The target is a DUF3969 family protein from Pseudomonas.

Target sequence: MSDIALEVKIFNADEAGRFLAMAAIGLLSSVRAGVIELDEAERLLFSPGVASVFRRKGISSVVCDLVVDCCELEDILALLPDRFDSEVVRLIDAFSEYLTVTAPLDAYSDHAKYR

Starting minibinder sequence: GLFDHLERYGEDHPRLREPIDREHDGQTVRVERLRIVRRPPAGPDAPPTVEILAGMERPLPDGSRQLVVLDDTIPAAELSEQVVLDRMDAVLAQ

This is the structural model for those sequences.
Amino acid sequence: MSDIALEVKIFNADEAGRFLAMAAIGLLSSVRAGVIELDEAERLLFSPGVASVFRRKGISSVVCDLVVDCCELEDILALLPDRFDSEVVRLIDAFSEYLTVTAPLDAYSDHAKYR
Amino acid sequence: GLFDHLERYGEDHPRLREPIDREHDGQTVRVERLRIVRRPPAGPDAPPTVEILAGMERPLPDGSRQLVVLDDTIPAAELSEQVVLDRMDAVLAQ
């Protein structure tokens, strides 16, 4: 077992939802650019178990539903590969819209802790 | 039935838990993937729809297997196990 860990602690659900949307955009953009495989994004964020945890923690249903939508990308890639890029772009745009409409009240006074 | 083999991603996105075999015209067809996805209405008064996405492998006479894809959007109110089976059979008949 590795003794290396990366933990990000965010106690406000709205701030956590925005952080997750930013992370999702980064992962989707990286998949789109061909610099990571979809499987890596799935192991990091785009799984149904992760979406369920987020719902129980009070993360916005909009973000949780978009994470679930990202889980369908593996079927799009396998069955409708010509549609894959446009679906990734649609999801990036949806997470971006969430960020646009939920702009933080005072994002610079909050901080995530990295350890 | 077919729907007994689905698992849910949230409430609106059931997908096939694992590949299953179906009989079609005397041949065994392997359903590799199936997902039923609720789609946003096209407009404020449009009825809700679902997309049926399936990947099926059928044997060909030369011993190879052909991937057959179903991608069909129907009104959500028309969704049933039998409709999904009929749409699968229709695309396999082509």

All structures and outcomes described here are computed predictions rather than measurements, and real binding may differ.

## Variant 1

E51Q and L67V alter the binder's Glu51, which forms a salt bridge with target Arg83, and Leu67, which rests on target Leu79. The predicted binding outlook is negative, so the starting design remains the incumbent. Gln51 only grazes the target and Val67 makes no lasting contact; valine may be too short to cover Leu79.

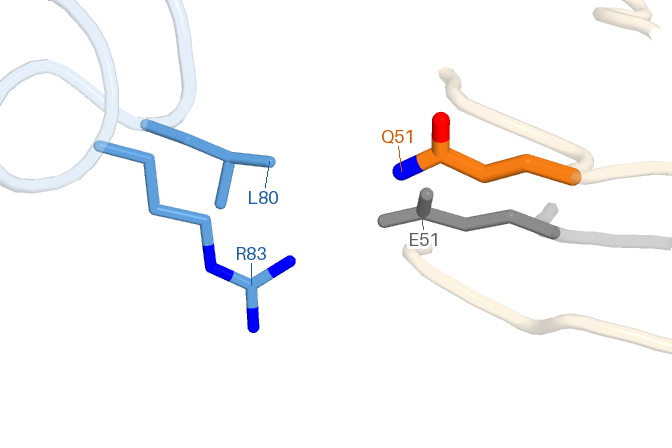
E51Q beside target Leu80 and Arg83, with the old side chain gray, the new one orange and target residues blue. The close-ups each come from a single predicted structure, whose polar contacts are dashed; the text follows the consensus of the predictions, so the two can differ.

## Variant 2

Y9W enlarges binder Tyr9, which lies against target Pro48, Val68 and Cys71, while V69F enlarges Val69, which touches target Leu79. Following these substitutions, the complex is predicted to be far less stable. No reliable pose emerges, perhaps because one or both rings crowd the interface.

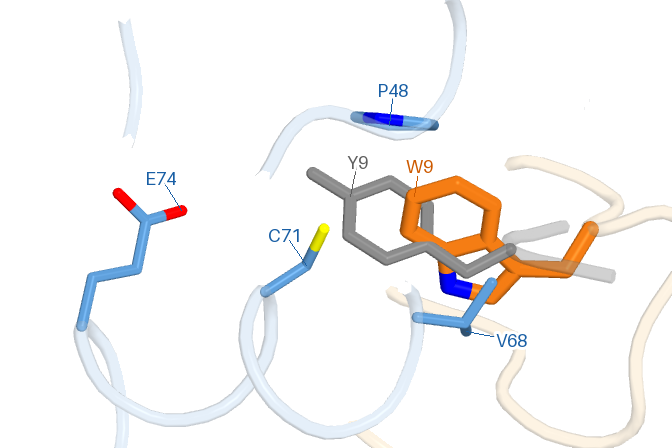
Y9W overlaid on the incumbent's pose, near target Pro48, Val68 and Cys71.

## Variant 3

Y9W returns with L53N, which replaces a binder leucine nestled against target Asp75, Leu79 and Leu80. The pair greatly decreases predicted affinity. The binder's placement is uncertain, but a polar amide is probably a poor partner for the target's leucines.

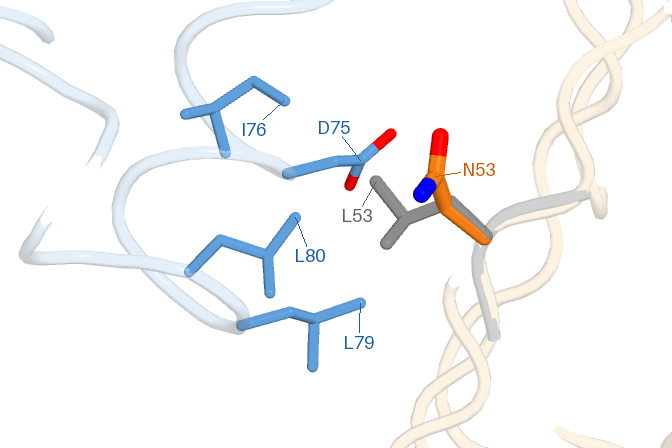
L53N overlaid on the incumbent's pose, near target Asp75, Leu79 and Leu80.

## Variant 4

R15Y removes the binder's salt bridge to target Glu74, while L53Y and G55V enlarge Leu53 and Gly55, the latter only brushing target Leu79. This variant's modelled grip is far looser than the incumbent's. With no dependable pose, crowding near Leu79 is only a possible cause.

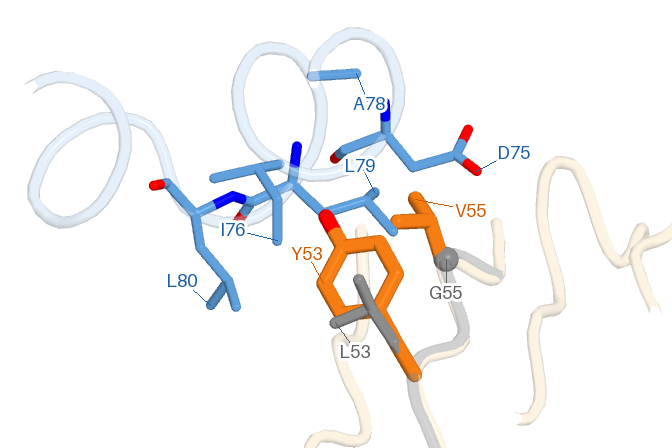
L53Y and G55V overlaid on the incumbent's pose, near target Leu79 and Leu80.

## Variant 5

R39N replaces binder Arg39, which pairs with target Glu72 but lies near the target's positive Arg83 and Arg90. L53V and G55R alter the strand facing target Leu79. With all three, the binder is predicted to bind far less tightly. Its position is unresolved, so contacts cannot explain the loss.

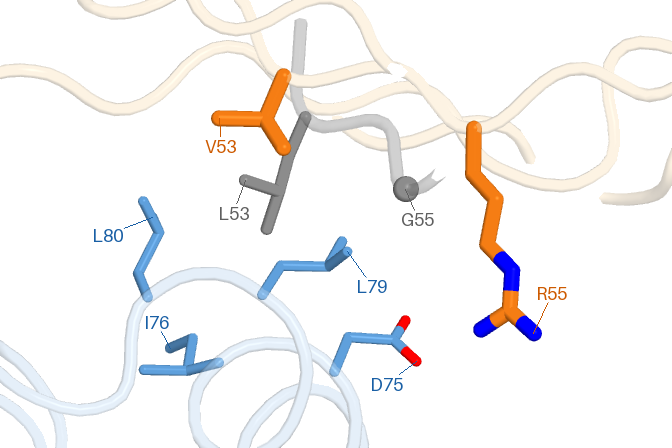
L53V and G55R near target Asp75, Leu79 and Leu80.

## Variant 6

Y9R and H13R replace two binder rings touching target Val68; S64G alters a serine without steady contact. Introduced together, they are a roughly neutral change for predicted binding and are not kept. Arg13 forms salt bridges with target Asp69 and Glu72, while Arg9 retains only target Pro48, so gain and loss may cancel.

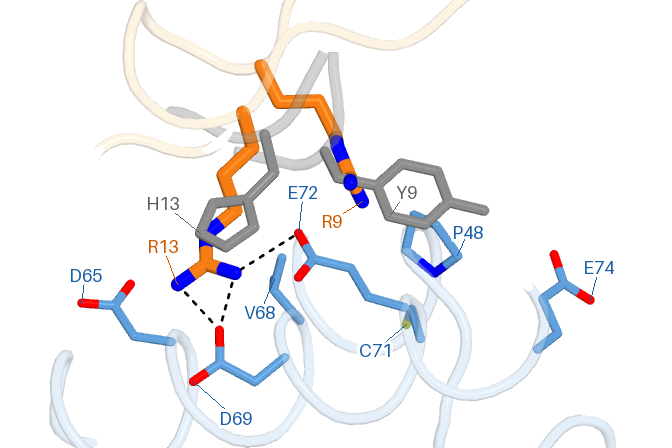
H13R and Y9R near target Pro48, Val68, Asp69 and Glu72.

## Variant 7

R33T shortens binder Arg33, which pairs with target Asp75 and lies along Ala78 and Leu79. E51W and L53M alter the partners of target Arg83 and Leu80. The computed binding outlook is negative. No clear pose results, though threonine plausibly lacks the reach and charge this site favors.

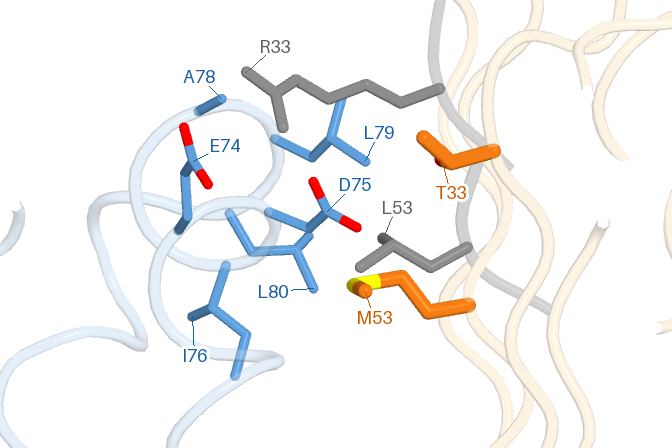
L53M and R33T near target Asp75, Ala78 and Leu79.

## Variant 8

Y9L replaces the binder's ring at target Pro48, while R15H and E51Y replace its salt-bridge partners for target Glu74 and Arg83. Afterward, the modelled complex is about equally stable, and the incumbent stays. Leu9 keeps Pro48 and His15 disengages, but Tyr51 touches target Glu72 and hydrogen-bonds to Arg83, possibly compensating.

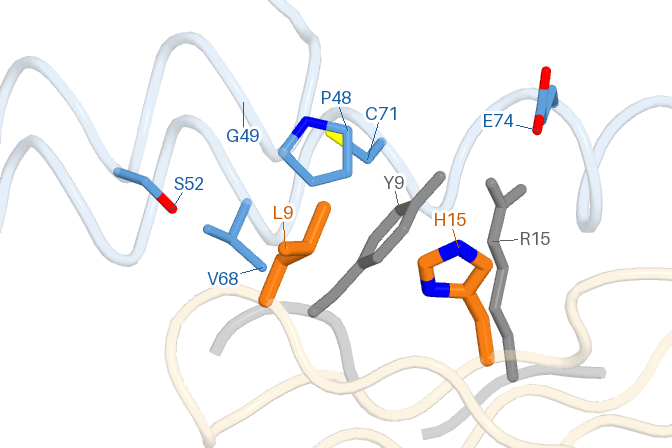
Y9L and R15H near target Pro48, Val68 and Glu74.

## Variant 9

Y9L now accompanies R35Y and R39K, at binder arginines that pair with target Asp75 and Glu72, respectively. The combination decreases predicted affinity. Tyr35 lies against target Cys71, Glu72 and Asp75, but both salt bridges vanish, suggesting that packing cannot replace charge pairing on this acidic patch.

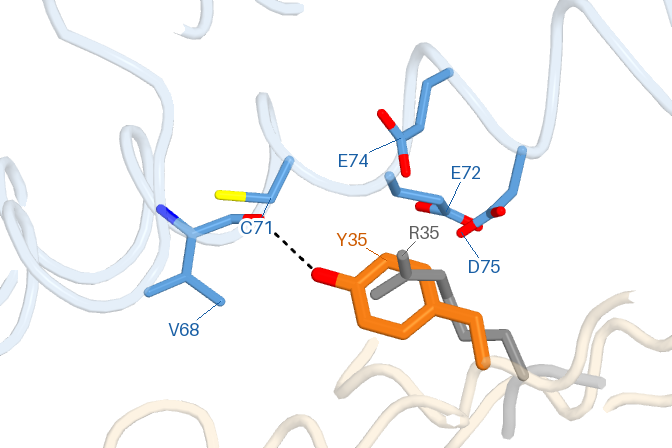
R35Y near target Cys71, Glu72 and Asp75.

## Variant 10

D71Y replaces binder Asp71, which touches target Leu80 and pairs with Arg83; P40R and T73V alter residues without steady contacts. The variant's predicted grip is looser than before. Arg40 gains a salt bridge to target Asp65, but neither Tyr71 nor Glu51 of the binder pairs with Arg83, which may cost more.

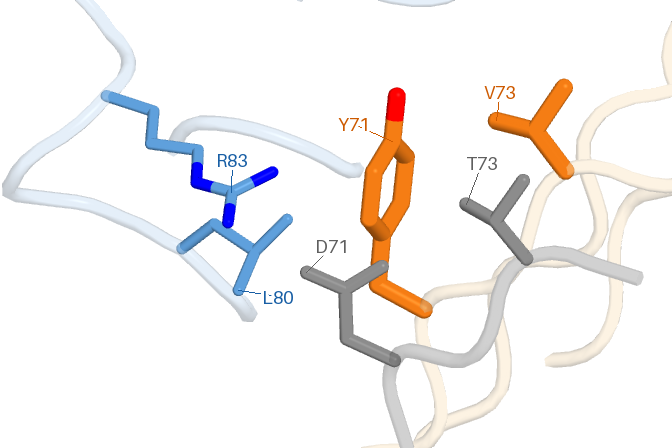
D71Y and T73V with target Leu80 and Arg83.

## Variant 11

H13R replaces the binder histidine on target Val68, and P14W replaces the adjacent proline, which has no steady contact. With this pair, the binder is predicted to bind far more tightly, and the variant becomes the incumbent.

Arg13 again bridges target Asp69 and Glu72. This time binder Tyr9 is present and gains a hydrogen bond to Glu72. Binder Arg39 no longer sits near like charges, although Glu51 loses its salt bridge. Arginine and tyrosine converging on one carboxylate may explain the gain. Trp14 makes no lasting contact but could reshape the strand, so neither substitution earns sole credit.

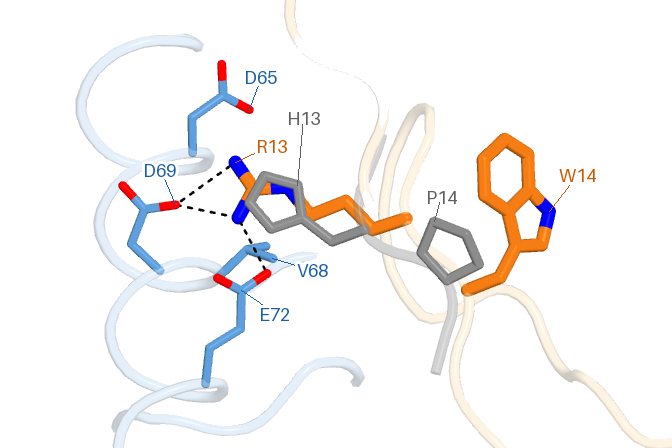
H13R and P14W with target Val68, Asp69 and Glu72.

## Variant 12

Y9R removes the binder's new hydrogen-bonding tyrosine, R33F removes an arginine now paired with target Glu74 and Asp75, and G55V adds bulk beside target Leu79. Together they are a large setback for predicted binding. The pose is uncertain; lost polar contacts with the acidic patch may contribute.

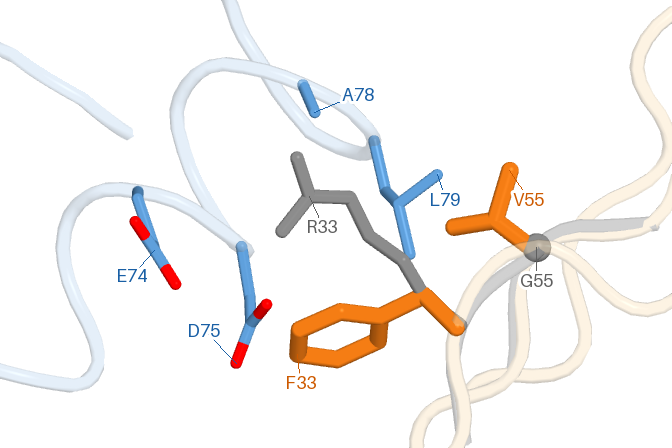
R33F and G55V overlaid on the incumbent's pose, near target Glu74, Asp75 and Leu79.

## Variant 13

R15M and G55Y alter binder residues that merely skim the target, Arg15 at its Pro48 and Glu74, and Gly55 at its Leu79. The predicted binding outlook is strongly negative. No trustworthy pose emerges. Since little contact is surrendered, a lack of room for tyrosine is a plausible cause.

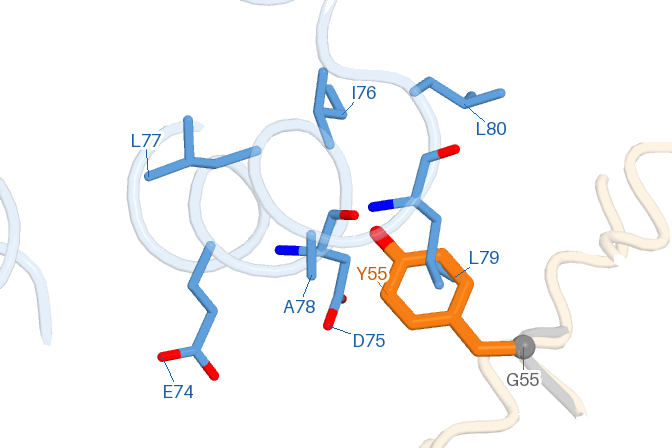
G55Y overlaid on the incumbent's pose, near target Ala78 and Leu79.

## Variant 14

Y9N shortens the binder's link to target Glu72, L53D replaces the leucine on target Leu79 and Leu80, and G55V recurs. Following these substitutions, the complex is expected to be far less stable. Its geometry is unresolved, but aspartate probably suits neither those leucines nor the target's nearby acids.

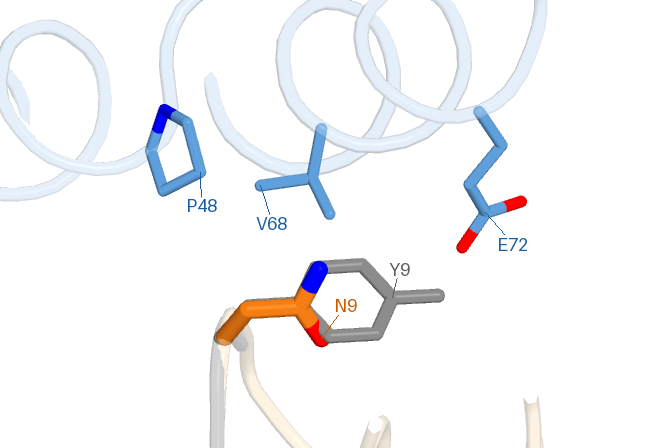
Y9N overlaid on the incumbent's pose, near target Pro48, Val68 and Glu72.

## Variant 15

Y9R and R33F again remove the binder's partners for target Glu72, Glu74 and Asp75, now with the noncontacting S64D. The change sharply decreases predicted affinity. The binder shifts: Arg9 disengages, Phe33 settles on target Ile76, Leu79 and Leu80, and Arg35 trades target Asp75 for Glu87. The original polar contacts may hold the binder in register.

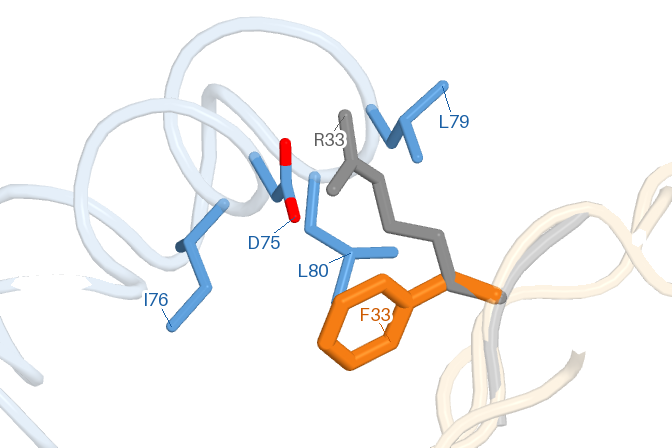
R33F near target Ile76, Leu79 and Leu80, with the incumbent overlaid on the variant's pose.

## Variant 16

R33K, L53R and D71Q alter the binder's contacts with target Asp75, the Leu79 and Leu80 pair, and Arg83, respectively. The variant's computed grip is far looser. It cannot be placed reliably, though a charge facing leucines and a lost salt bridge are both plausible penalties.

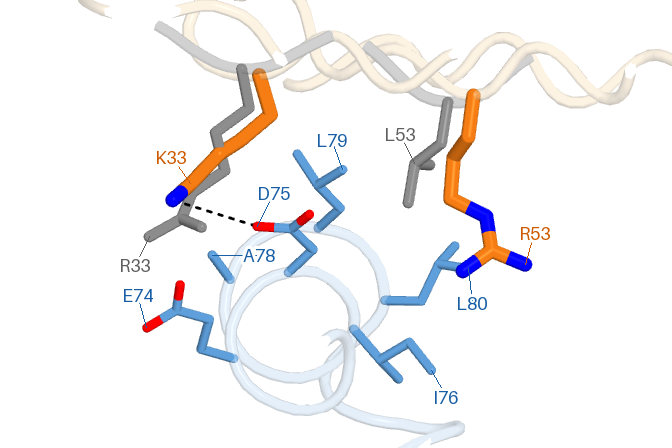
R33K and L53R near target Asp75, Leu79 and Leu80.

## Variant 17

G10A, E18G and V83T fall in the binder's first strand, a loop and a helix, all at residues without steady target contact. With them, the binder is predicted to bind more tightly, and this variant becomes the incumbent.

Ala10 now rests on target Val68, and binder Arg35 gains a hydrogen bond to the backbone of target Glu72. The added methyl may fill a small gap and steady the strand, but indirect effects of Gly18 and Thr83 cannot be excluded.

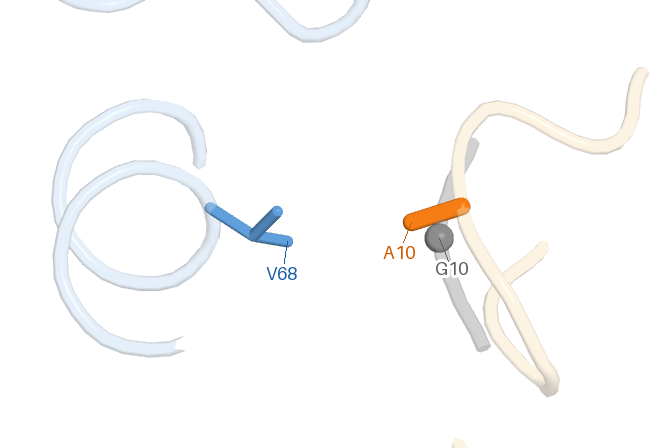
G10A beside target Val68.

## Variant 18

Y9V and R13K replace the binder tyrosine and arginine that converge on target Glu72. Introduced together, they are a major setback for predicted binding. Lys13 preserves the arginine's salt bridges, whereas Val9 keeps only target Pro48, and the new contacts of binder Ala10 and Arg35 disappear. This points to Tyr9, which had no hydrogen bond to lose in variants 6 and 8, although lysine may share the blame.

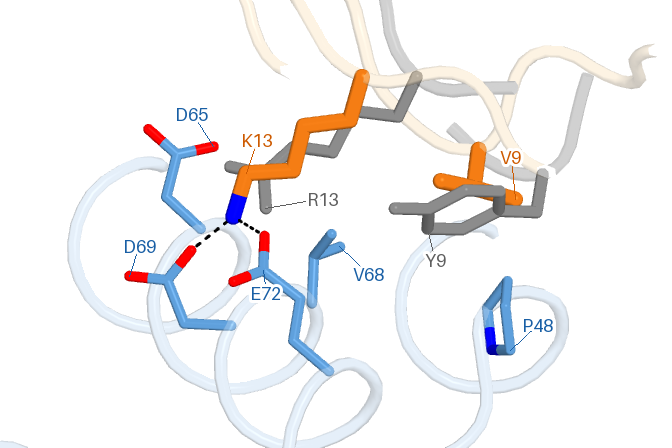
R13K and Y9V near target Pro48, Asp69 and Glu72.

## Variant 19

R33H, L53V and V69W change binder residues surrounding target Leu79, with Arg33 also pairing with target Asp75. The predicted binding outlook is strongly negative. No convincing pose is found; the altered shapes probably spoil the fit around Leu79.

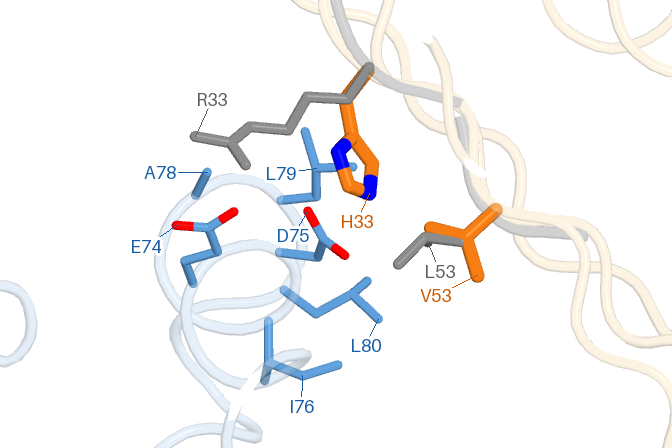
R33H and L53V overlaid on the incumbent's pose, near target Asp75, Leu79 and Leu80.

## The design and its interface

Variant 17 is the best overall. It carries G10A, H13R, P14W, E18G and V83T, and is predicted to bind far better than the starting design, with a confidently modelled interface.

Final sequence: GLFDHLERYAEDRWRLRGPIDREHDGQTVRVERLRIVRRPPAGPDAPPTVEILAGMERPLPDGSRQLVVLDDTIPAAELSEQTVLDRMDAVLAQ

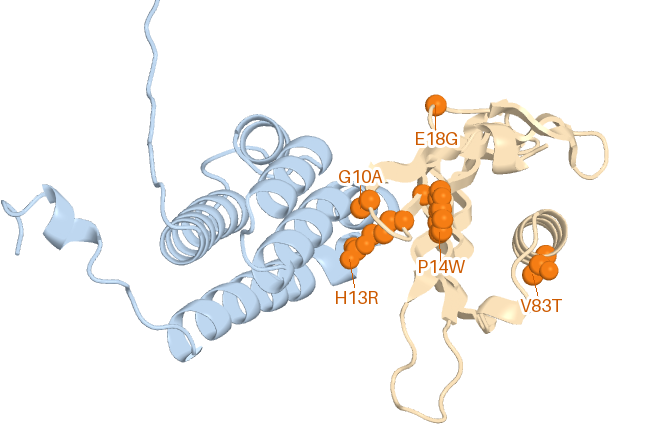
The final complex, with the target pale blue, the binder pale orange and side chains that differ from the start as orange spheres.

The predictions favor a binder that matches adjoining acidic and hydrophobic patches on the target. Target Asp69, Glu72 and Asp75 call for long, positive side chains, supplied by binder Arg13, Arg33 and Arg35. Beside these, binder Tyr9 spans target Pro48 and Glu72, and the small Ala10 meets target Val68. The target's Leu79 and Leu80 patch favors aliphatic partners, the binder's Leu53, Leu67 and Val69, with an acid at binder position 71 to pair with target Arg83.

Because substitutions always come in groups, the cautions are inferences. Every variant that replaces binder Arg33 or Leu53, enlarges Gly55 or puts an aromatic ring at position 69 fares worse. The predictions favor leaving that close fit intact and keeping Tyr9 alongside Arg13.